Substitutions in an antibody Fv against sporulation initiation phosphotransferase F

The target is sporulation initiation phosphotransferase F from Planctomycetota, or possibly one domain of it: MVLEYPCLLITDDDRDLRETLQEVFQPLGFRTILAANGAEAVEIVRREPVHLALLDLHMPKLSGLEAIRRVKELQSRLPCILMSAALDEDIKEEAKRAQVFSVHAKPISFRDITSVVNDAMWQTYQWS

The starting binder is an antibody Fv: VH: QITLKESGPTLVKPTQTLTLTCTVSGFSFTSSYYNWIRQPPGKALEWLGVIFQSSITKYNAAFMSRLTITKDNSKNQVVLTMNNMDPVDTATYYCARESRDPGEPLSFYWGQGTLVTVSS VL: DIQMTQSPSSLSASVGDRVTITCKASQDIENWLAWYQQKPGKAPKLLIYDADSRETGVPDRFSGSGYGTDFTFTISSLQPEDIATYFCQQYYDVPYTFGQGTKLEIK

Backbone model:
Amino acid sequence: MVLEYPCLLITDDDRDLRETLQEVFQPLGFRTILAANGAEAVEIVRREPVHLALLDLHMPKLSGLEAIRRVKELQSRLPCILMSAALDEDIKEEAKRAQVFSVHAKPISFRDITSVVNDAMWQTYQWS
Amino acid sequence: QITLKESGPTLVKPTQTLTLTCTVSGFSFTSSYYNWIRQPPGKALEWLGVIFQSSITKYNAAFMSRLTITKDNSKNQVVLTMNNMDPVDTATYYCARESRDPGEPLSFYWGQGTLVTVSS
Amino acid sequence: DIQMTQSPSSLSASVGDRVTITCKASQDIENWLAWYQQKPGKAPKLLIYDADSRETGVPDRFSGSGYGTDFTFTISSLQPEDIATYFCQQYYDVPYTFGQGTKLEIK
């Protein structure tokens, strides 16, 4: 299967970060969709083919982990990358049970997040 | 032209830690994913884990409590460490390169393998 | 984990015979399946990838088919050099998993 413009869902309540990540990934061949919270992220996955989701853990109402659990009920194979300003062993264990691709402490360099996204896209779709 | 060579001890005593090194040449080391796979004598292949370009690792759950895969980009080496070896871990251990290049089939480029015997 | 169930576990056939080996995946893996040949003391050799595509240098007598959960590997006319064990492997998701193998012998 040839995947020409994969859809990257960027979920974070920080508007500047969402828009900056969009600027990083669009030149790399992604169509990007921005969500300000987990409920928006779940609705986007329900109505559109999303190929990878970046999610912040700490968001109002629906946490990134709760959002991941719900989107994986909709698309069980969807790779999800979790970011957190405060990362501890409990969060890592919950993320593992939710079958995230990886978990990362904020701040994360754009080189590092790009590398992780590329790995997830290759492992899941053989896209590069 | 691509070569992968597994090196390390061929005999390990129970409870000891196994360390195997895969040395890669003939291709860009940093653009590939590296897998460890083993085969007990007369049995099916068992995938142990992979290290990605980002250095993220994924492990087979059956082994993850005692398994570590690392890499050293300066030496073109991938290292498998497996703690608390038992006679049931006797197997031929392979490193394998997983191609990431666009348009190539997903296929492993296998090393020759190294037999590790675990016995007293 | 995705389980790969391969049958038969062993097979005896005559030179020139058509040989068929099957693998069944415990879930839909699309066409992300490979077939390998392994001779004693050697690393596995890739024959078929993406369920039905022959690797470079693999003779035309080797073929594969299938999609989803049911996959078939065929040797159209068995040759003496085809004595080996044959495995399927899924690469749809980690952990990558292998069939238990089919030991092929000549009568």

Every structure and outcome here is a computational prediction, and none comes from an assay. Numbering is sequential along each chain. Binder residues are marked VH or VL, and unmarked residues belong to the target.

The site centres on a helical stretch from Ser115 to Tyr125. VH Tyr33 and VH Ser54 hydrogen-bond to Asp119, while VH Tyr33 and VH Arg100 rest against Trp122. VH Phe52, VH Ile56 and VH Lys58 gather around nearby Phe101. VL Trp32 covers the end of the helix, and VL Tyr92 meets Arg77 in a loop. Each mutant is built on, and compared with, the best design so far, called the parent sequence.

Relative to the parent sequence, VH Ser54→His is predicted to bind far worse. This CDR-H2 serine sits against Ser115 and Val116 and hydrogen-bonds to Asp119 through both backbone and hydroxyl. A ring probably cannot fit the same space, although the mutant has no reliable modelled pose to confirm this.

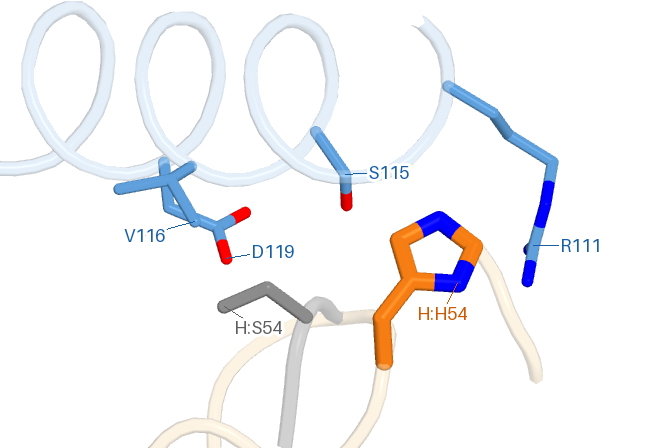
VH Ser54→His is overlaid on the parent pose, with the old side chain gray, the new one orange, and target Arg111, Ser115, Val116 and Asp119 blue. These views use one predicted model apiece and draw its polar contacts as dashes; the discussion ignores those that don't recur across predictions.

For VH Phe52→Thr/Ser54→Asp/Leu106→Ile, predicted binding is down. VH Phe52 spans Phe101, Asp119 and Gln123, a surface threonine is probably too small to cover, and the new aspartate would face the like charge of Asp119. VH Leu106 only grazes Gln126. The new contacts are uncertain, and the effects cannot be separated.

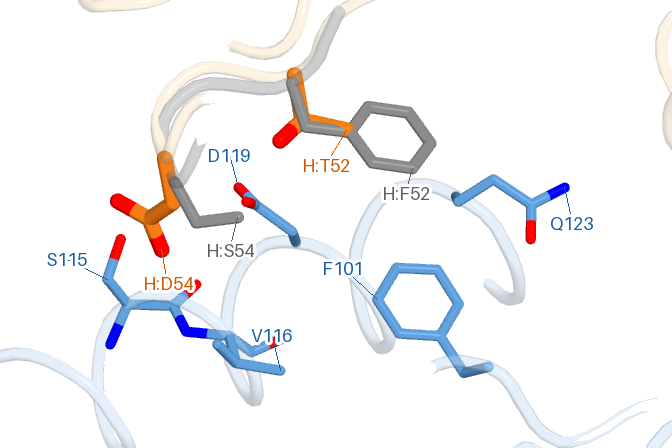
VH Phe52→Thr/Ser54→Asp is overlaid on the parent pose near Phe101, Asp119 and Gln123.

Introducing VH Ser54→Asn/Ile56→Trp with VL Trp32→Glu/Val94→Gln greatly decreases computed affinity. No dependable pose emerges. Both VH substitutions add bulk near Val116, which may crowd CDR-H2. In CDR-L1, glutamate replaces a broad ring lying against Thr124, Tyr125 and Gln126, while VL Val94 has little contact to lose.

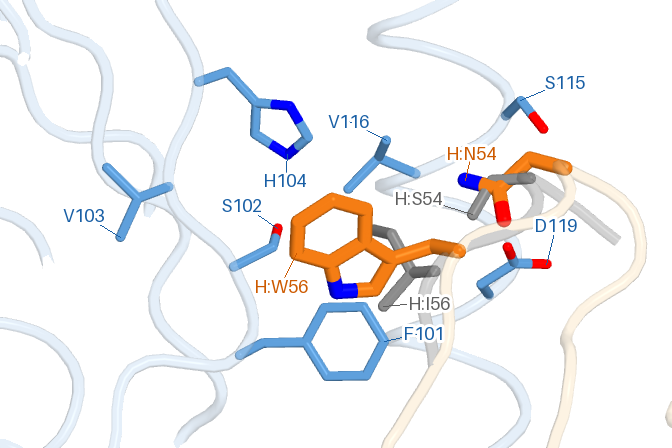
VH Ser54→Asn/Ile56→Trp is set on the parent pose beside Phe101, Val116 and Asp119.

VH Ile56→Tyr seems to diminish predicted affinity sharply. The isoleucine fits against Phe101, Ser102 and Val116. The tyrosine's placement is unresolved, but a reasonable inference is that this largely nonpolar patch lacks room for a long, rigid ring.

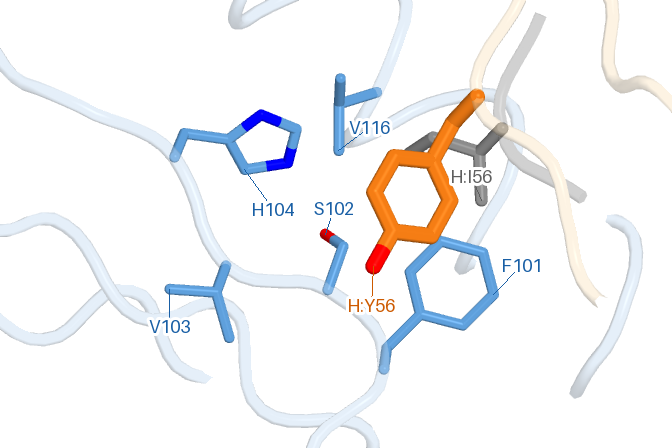
VH Ile56→Tyr appears with Phe101, Ser102, His104 and Val116.

For VH Arg100→Pro, the predicted binding outlook is positive. Proline keeps this CDR-H3 position against Trp122, and a backbone hydrogen bond to Ser128 appears. Proline rings stack well on aromatic faces and restrict the backbone, so the loop may be held in a more suitable shape. This mutant becomes the parent sequence.

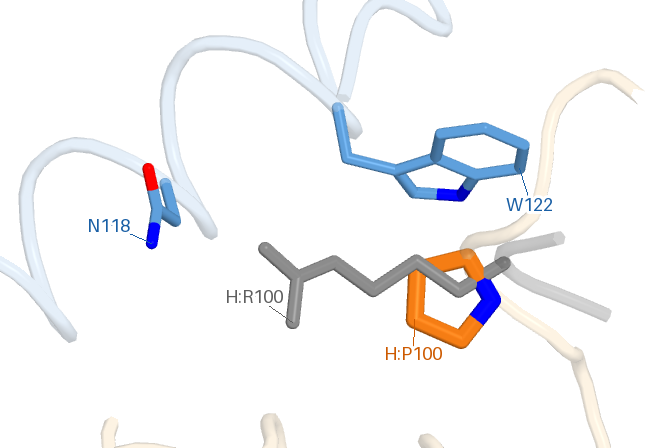
VH Arg100→Pro appears with Asn118 and Trp122.

Against that parent sequence, VH Gln53→Arg/Ser54→Glu with VL Trp32→Tyr/Tyr91→Phe is expected to bind far worse. Glutamate removes the serine hydroxyl and may repel Asp119, which VH Gln53 only brushes. Both VL substitutions alter rings that touch Gln126. Without a trustworthy pose, the cause remains open.

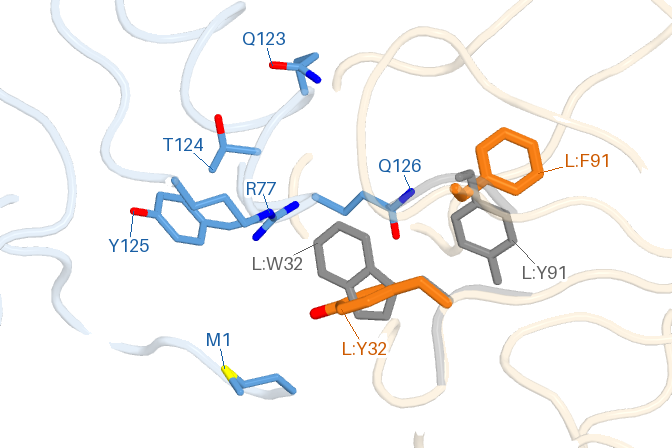
VL Trp32→Tyr/Tyr91→Phe is overlaid on the parent pose near Thr124, Tyr125 and Gln126.

With VL Tyr92→Asp, computed binding is steeply down. The CDR-L3 tyrosine lies against Arg77 and makes a backbone hydrogen bond to it. Aspartate might seem a natural partner for arginine, yet the mutant finds no convincing pose. The ring's packing may matter more than an opposite charge.

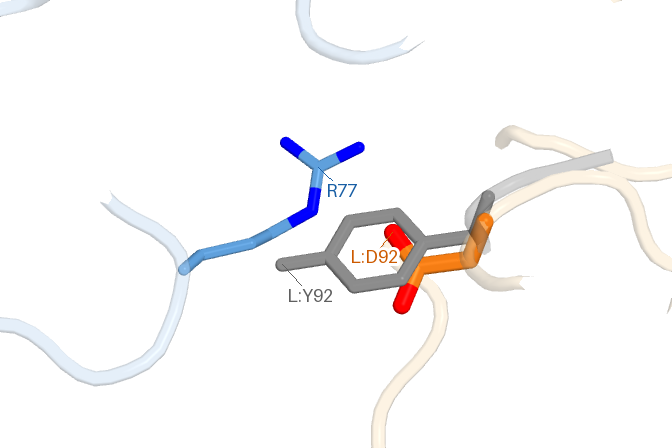
VL Tyr92→Asp is set on the parent pose beside Arg77.

Introducing VH Tyr33→Arg/Leu106→Asp with VL Tyr91→Phe/Tyr92→Phe greatly lowers predicted affinity. In CDR-H1, VH Tyr33 both bonds to Asp119 and presses against Trp122, a double role that flexible arginine may not reproduce. However, the mutant also loses hydroxyls from both VL rings and adds charge at VH 106, which has no steady contact. Its pose is too uncertain to assign blame.

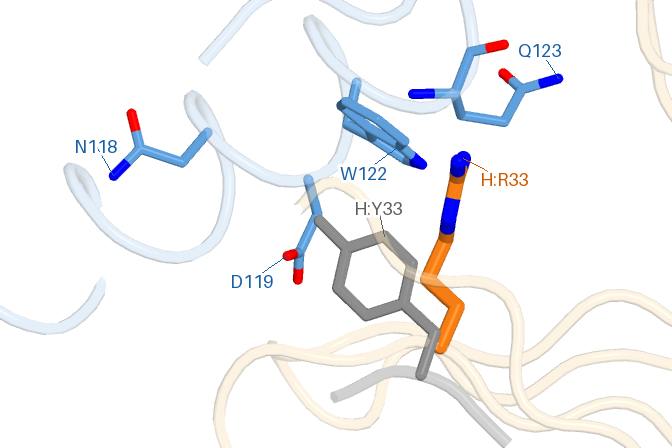
VH Tyr33→Arg is overlaid on the parent pose near Asp119 and Trp122.

VL Tyr91→Ala appears to weaken modelled affinity severely. The tyrosine leans on Gln126, and alanine's methyl group probably cannot reach that far. The ring might also support neighbouring loops, but no reliable pose emerges, and this modest contact does not fully explain so large a loss.

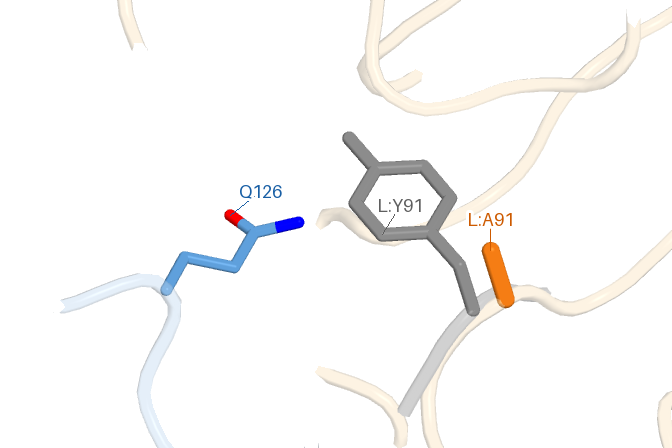
VL Tyr91→Ala appears with Gln126.

For VH Phe52→Asn/Gln53→Lys/Ser54→His, the predicted outlook is strongly negative. The mutant, whose placement is unclear, gives up both the ring against Phe101 and the hydroxyl bonded to Asp119. The histidine is already unfavorable alone, and its new neighbours do not rescue it.

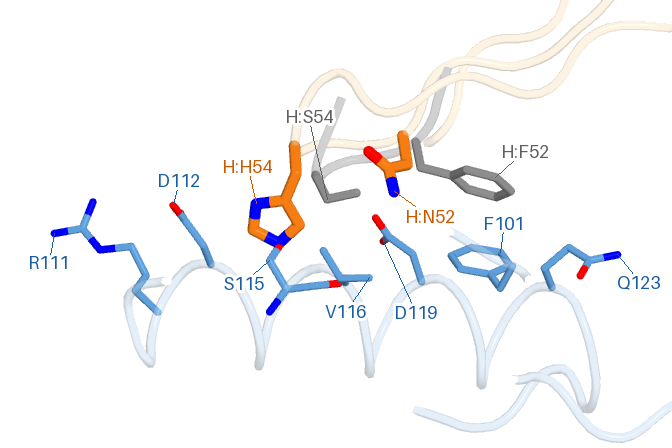
VH Phe52→Asn/Ser54→His is set on the parent pose beside Phe101, Ser115 and Asp119.

Relative to the parent sequence, VH Gln53→Ser/Ile56→Val/Glu98→Met is predicted to bind far better. VH Ser53 gains a backbone hydrogen bond to Asp119. VH Val56 keeps Phe101 and Ser102 and adds Val116, a contact the isoleucine lacks in the current parent. VH Met98 packs against Trp122, where glutamate makes a hydrogen bond. Smaller side chains may let CDR-H2 settle closer, and methionine may spare the cost of burying a charge, but no substitution is tested alone. The gain comes although VL Trp32 leaves Tyr125 and VL Tyr92 loses its backbone bond to Arg77. All three substitutions carry forward.

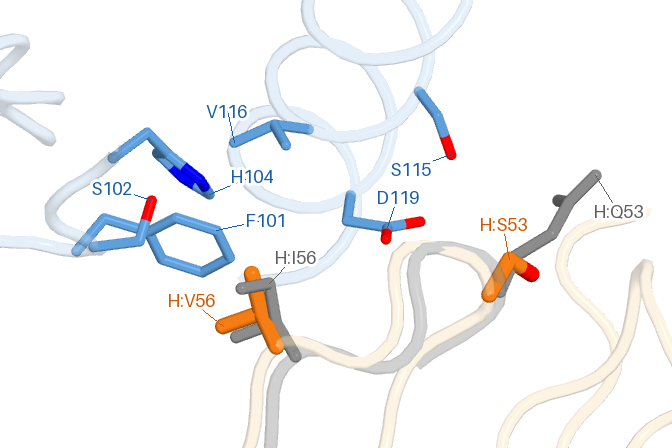
VH Gln53→Ser/Ile56→Val appears with Phe101, Ser102, Val116 and Asp119.

For VH Phe52→Tyr/Ser53→Asp with VL Asp93→Ser, expected binding is sharply down. VL Asp93 forms a salt bridge with Arg77 and a hydrogen bond to Gln123, and serine cannot supply the charge. The new VH aspartate may repel Asp119, and the added tyrosine hydroxyl may lack room. These remain inferences, since the pose is unresolved.

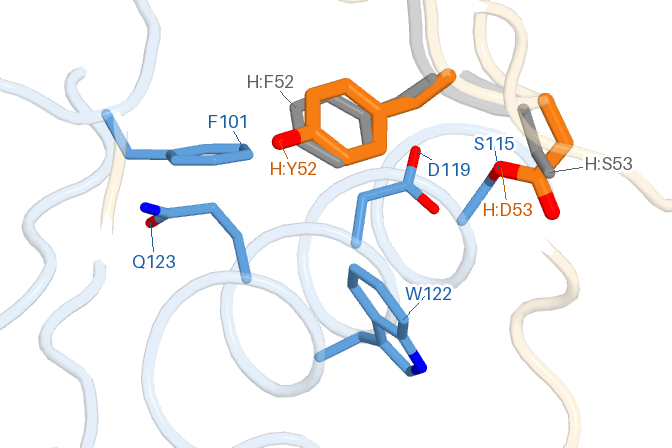
VH Phe52→Tyr/Ser53→Asp is overlaid on the parent pose near Phe101, Asp119 and Gln123.

Introducing VH Pro102→Gln/Leu106→Pro with VL Trp32→Arg/Val94→Leu increases predicted affinity. VL Arg32 retains the tryptophan's packing and hydrogen bond with Gln126 and adds a bond to the Tyr125 backbone. Arginine plausibly suits the exposed carbonyls at a helix end. The longer VL Leu94 rests on Gln123, which valine only skims. VH Pro106 largely withdraws from Trp122, and VH 102 still just grazes Ser128. Elsewhere, VL Tyr92 regains its backbone bond to Arg77, while VL Asp93 loses its bond to Gln123. The contacts point toward the VL substitutions without isolating them, and all four enter the parent sequence.

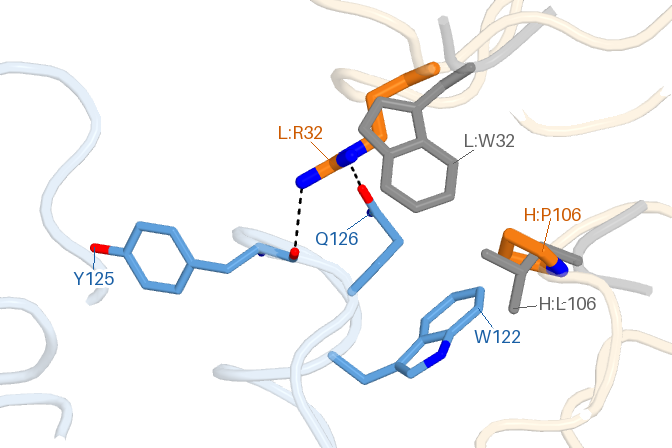
VL Trp32→Arg and VH Leu106→Pro appear with Trp122, Tyr125 and Gln126.

VH Phe52→Tyr/Ser99→Trp with VL Arg32→Phe/Leu94→Tyr seems to diminish computed affinity greatly. Phenylalanine cannot make the arginine's hydrogen bonds to Tyr125 and Gln126. The other substitutions add bulk around Trp122 and Gln123, so crowding is plausible, though no dependable pose shows it.

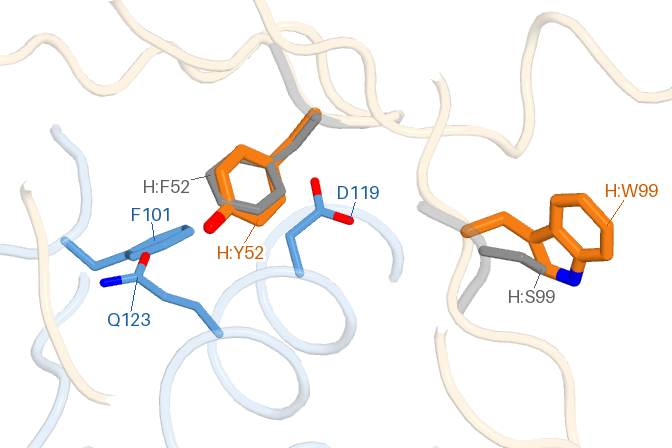
VH Phe52→Tyr/Ser99→Trp appears with Phe101, Asp119 and Gln123.

For VH Tyr33→Val/Phe52→Asn/Val56→Ile/Gln102→Tyr, the modelled outlook is strongly negative. Both rings that lie against Asp119 disappear, along with the tyrosine's hydrogen bond. That probably matters more than restoring isoleucine or altering the peripheral VH 102, but the mutant cannot be placed reliably.

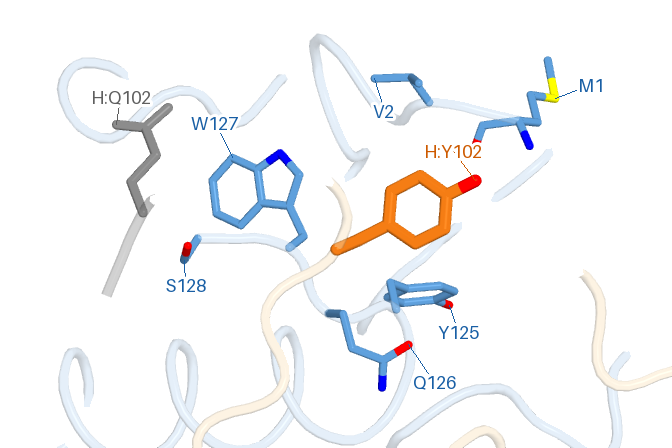
VH Gln102→Tyr is set on the parent pose beside Gln126, Trp127 and Ser128.

The best design overall carries VH Gln53→Ser/Ile56→Val/Glu98→Met/Arg100→Pro/Pro102→Gln/Leu106→Pro and VL Trp32→Arg/Val94→Leu. It is predicted to bind far better than the start, with a confidently modelled interface. Its sequence is: VH: QITLKESGPTLVKPTQTLTLTCTVSGFSFTSSYYNWIRQPPGKALEWLGVIFSSSVTKYNAAFMSRLTITKDNSKNQVVLTMNNMDPVDTATYYCARMSPDQGEPPSFYWGQGTLVTVSS VL: DIQMTQSPSSLSASVGDRVTITCKASQDIENRLAWYQQKPGKAPKLLIYDADSRETGVPDRFSGSGYGTDFTFTISSLQPEDIATYFCQQYYDLPYTFGQGTKLEIK

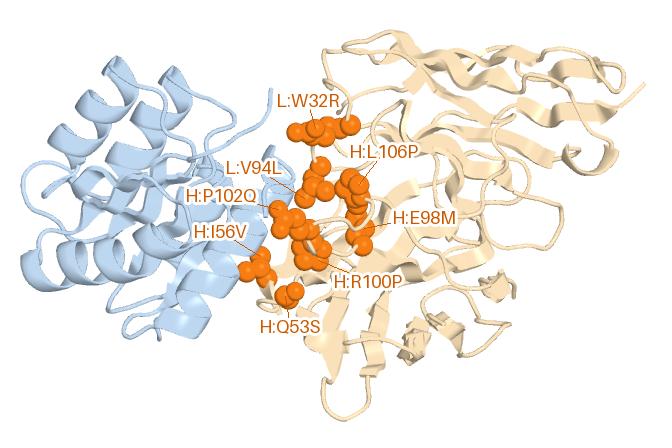
The final complex shows the target in pale blue and the binder in pale orange, with side chains that differ from the start as orange spheres.

The predictions favor a binder that surrounds Asp119 with neutral partners: tyrosine at VH 33, phenylalanine at VH 52 and small serines at VH 53 and 54. They favor a compact nonpolar residue at VH 56 against Phe101 and Val116, and methionine at VH 98 and proline at VH 100 against Trp122. They also favor tyrosines at VL 91 and 92, aspartate at VL 93 near Arg77, leucine at VL 94 on Gln123, and a hydrogen-bond donor such as arginine at VL 32. Support is most direct for VH 54, 56 and 100 and VL 91 and 92, each varied alone, while the rest comes from combined substitutions. The predictions disfavor extra bulk in CDR-H2, acidic side chains beside Asp119, and removal of the rings at VH 33, VH 52, VL 91 or VL 92.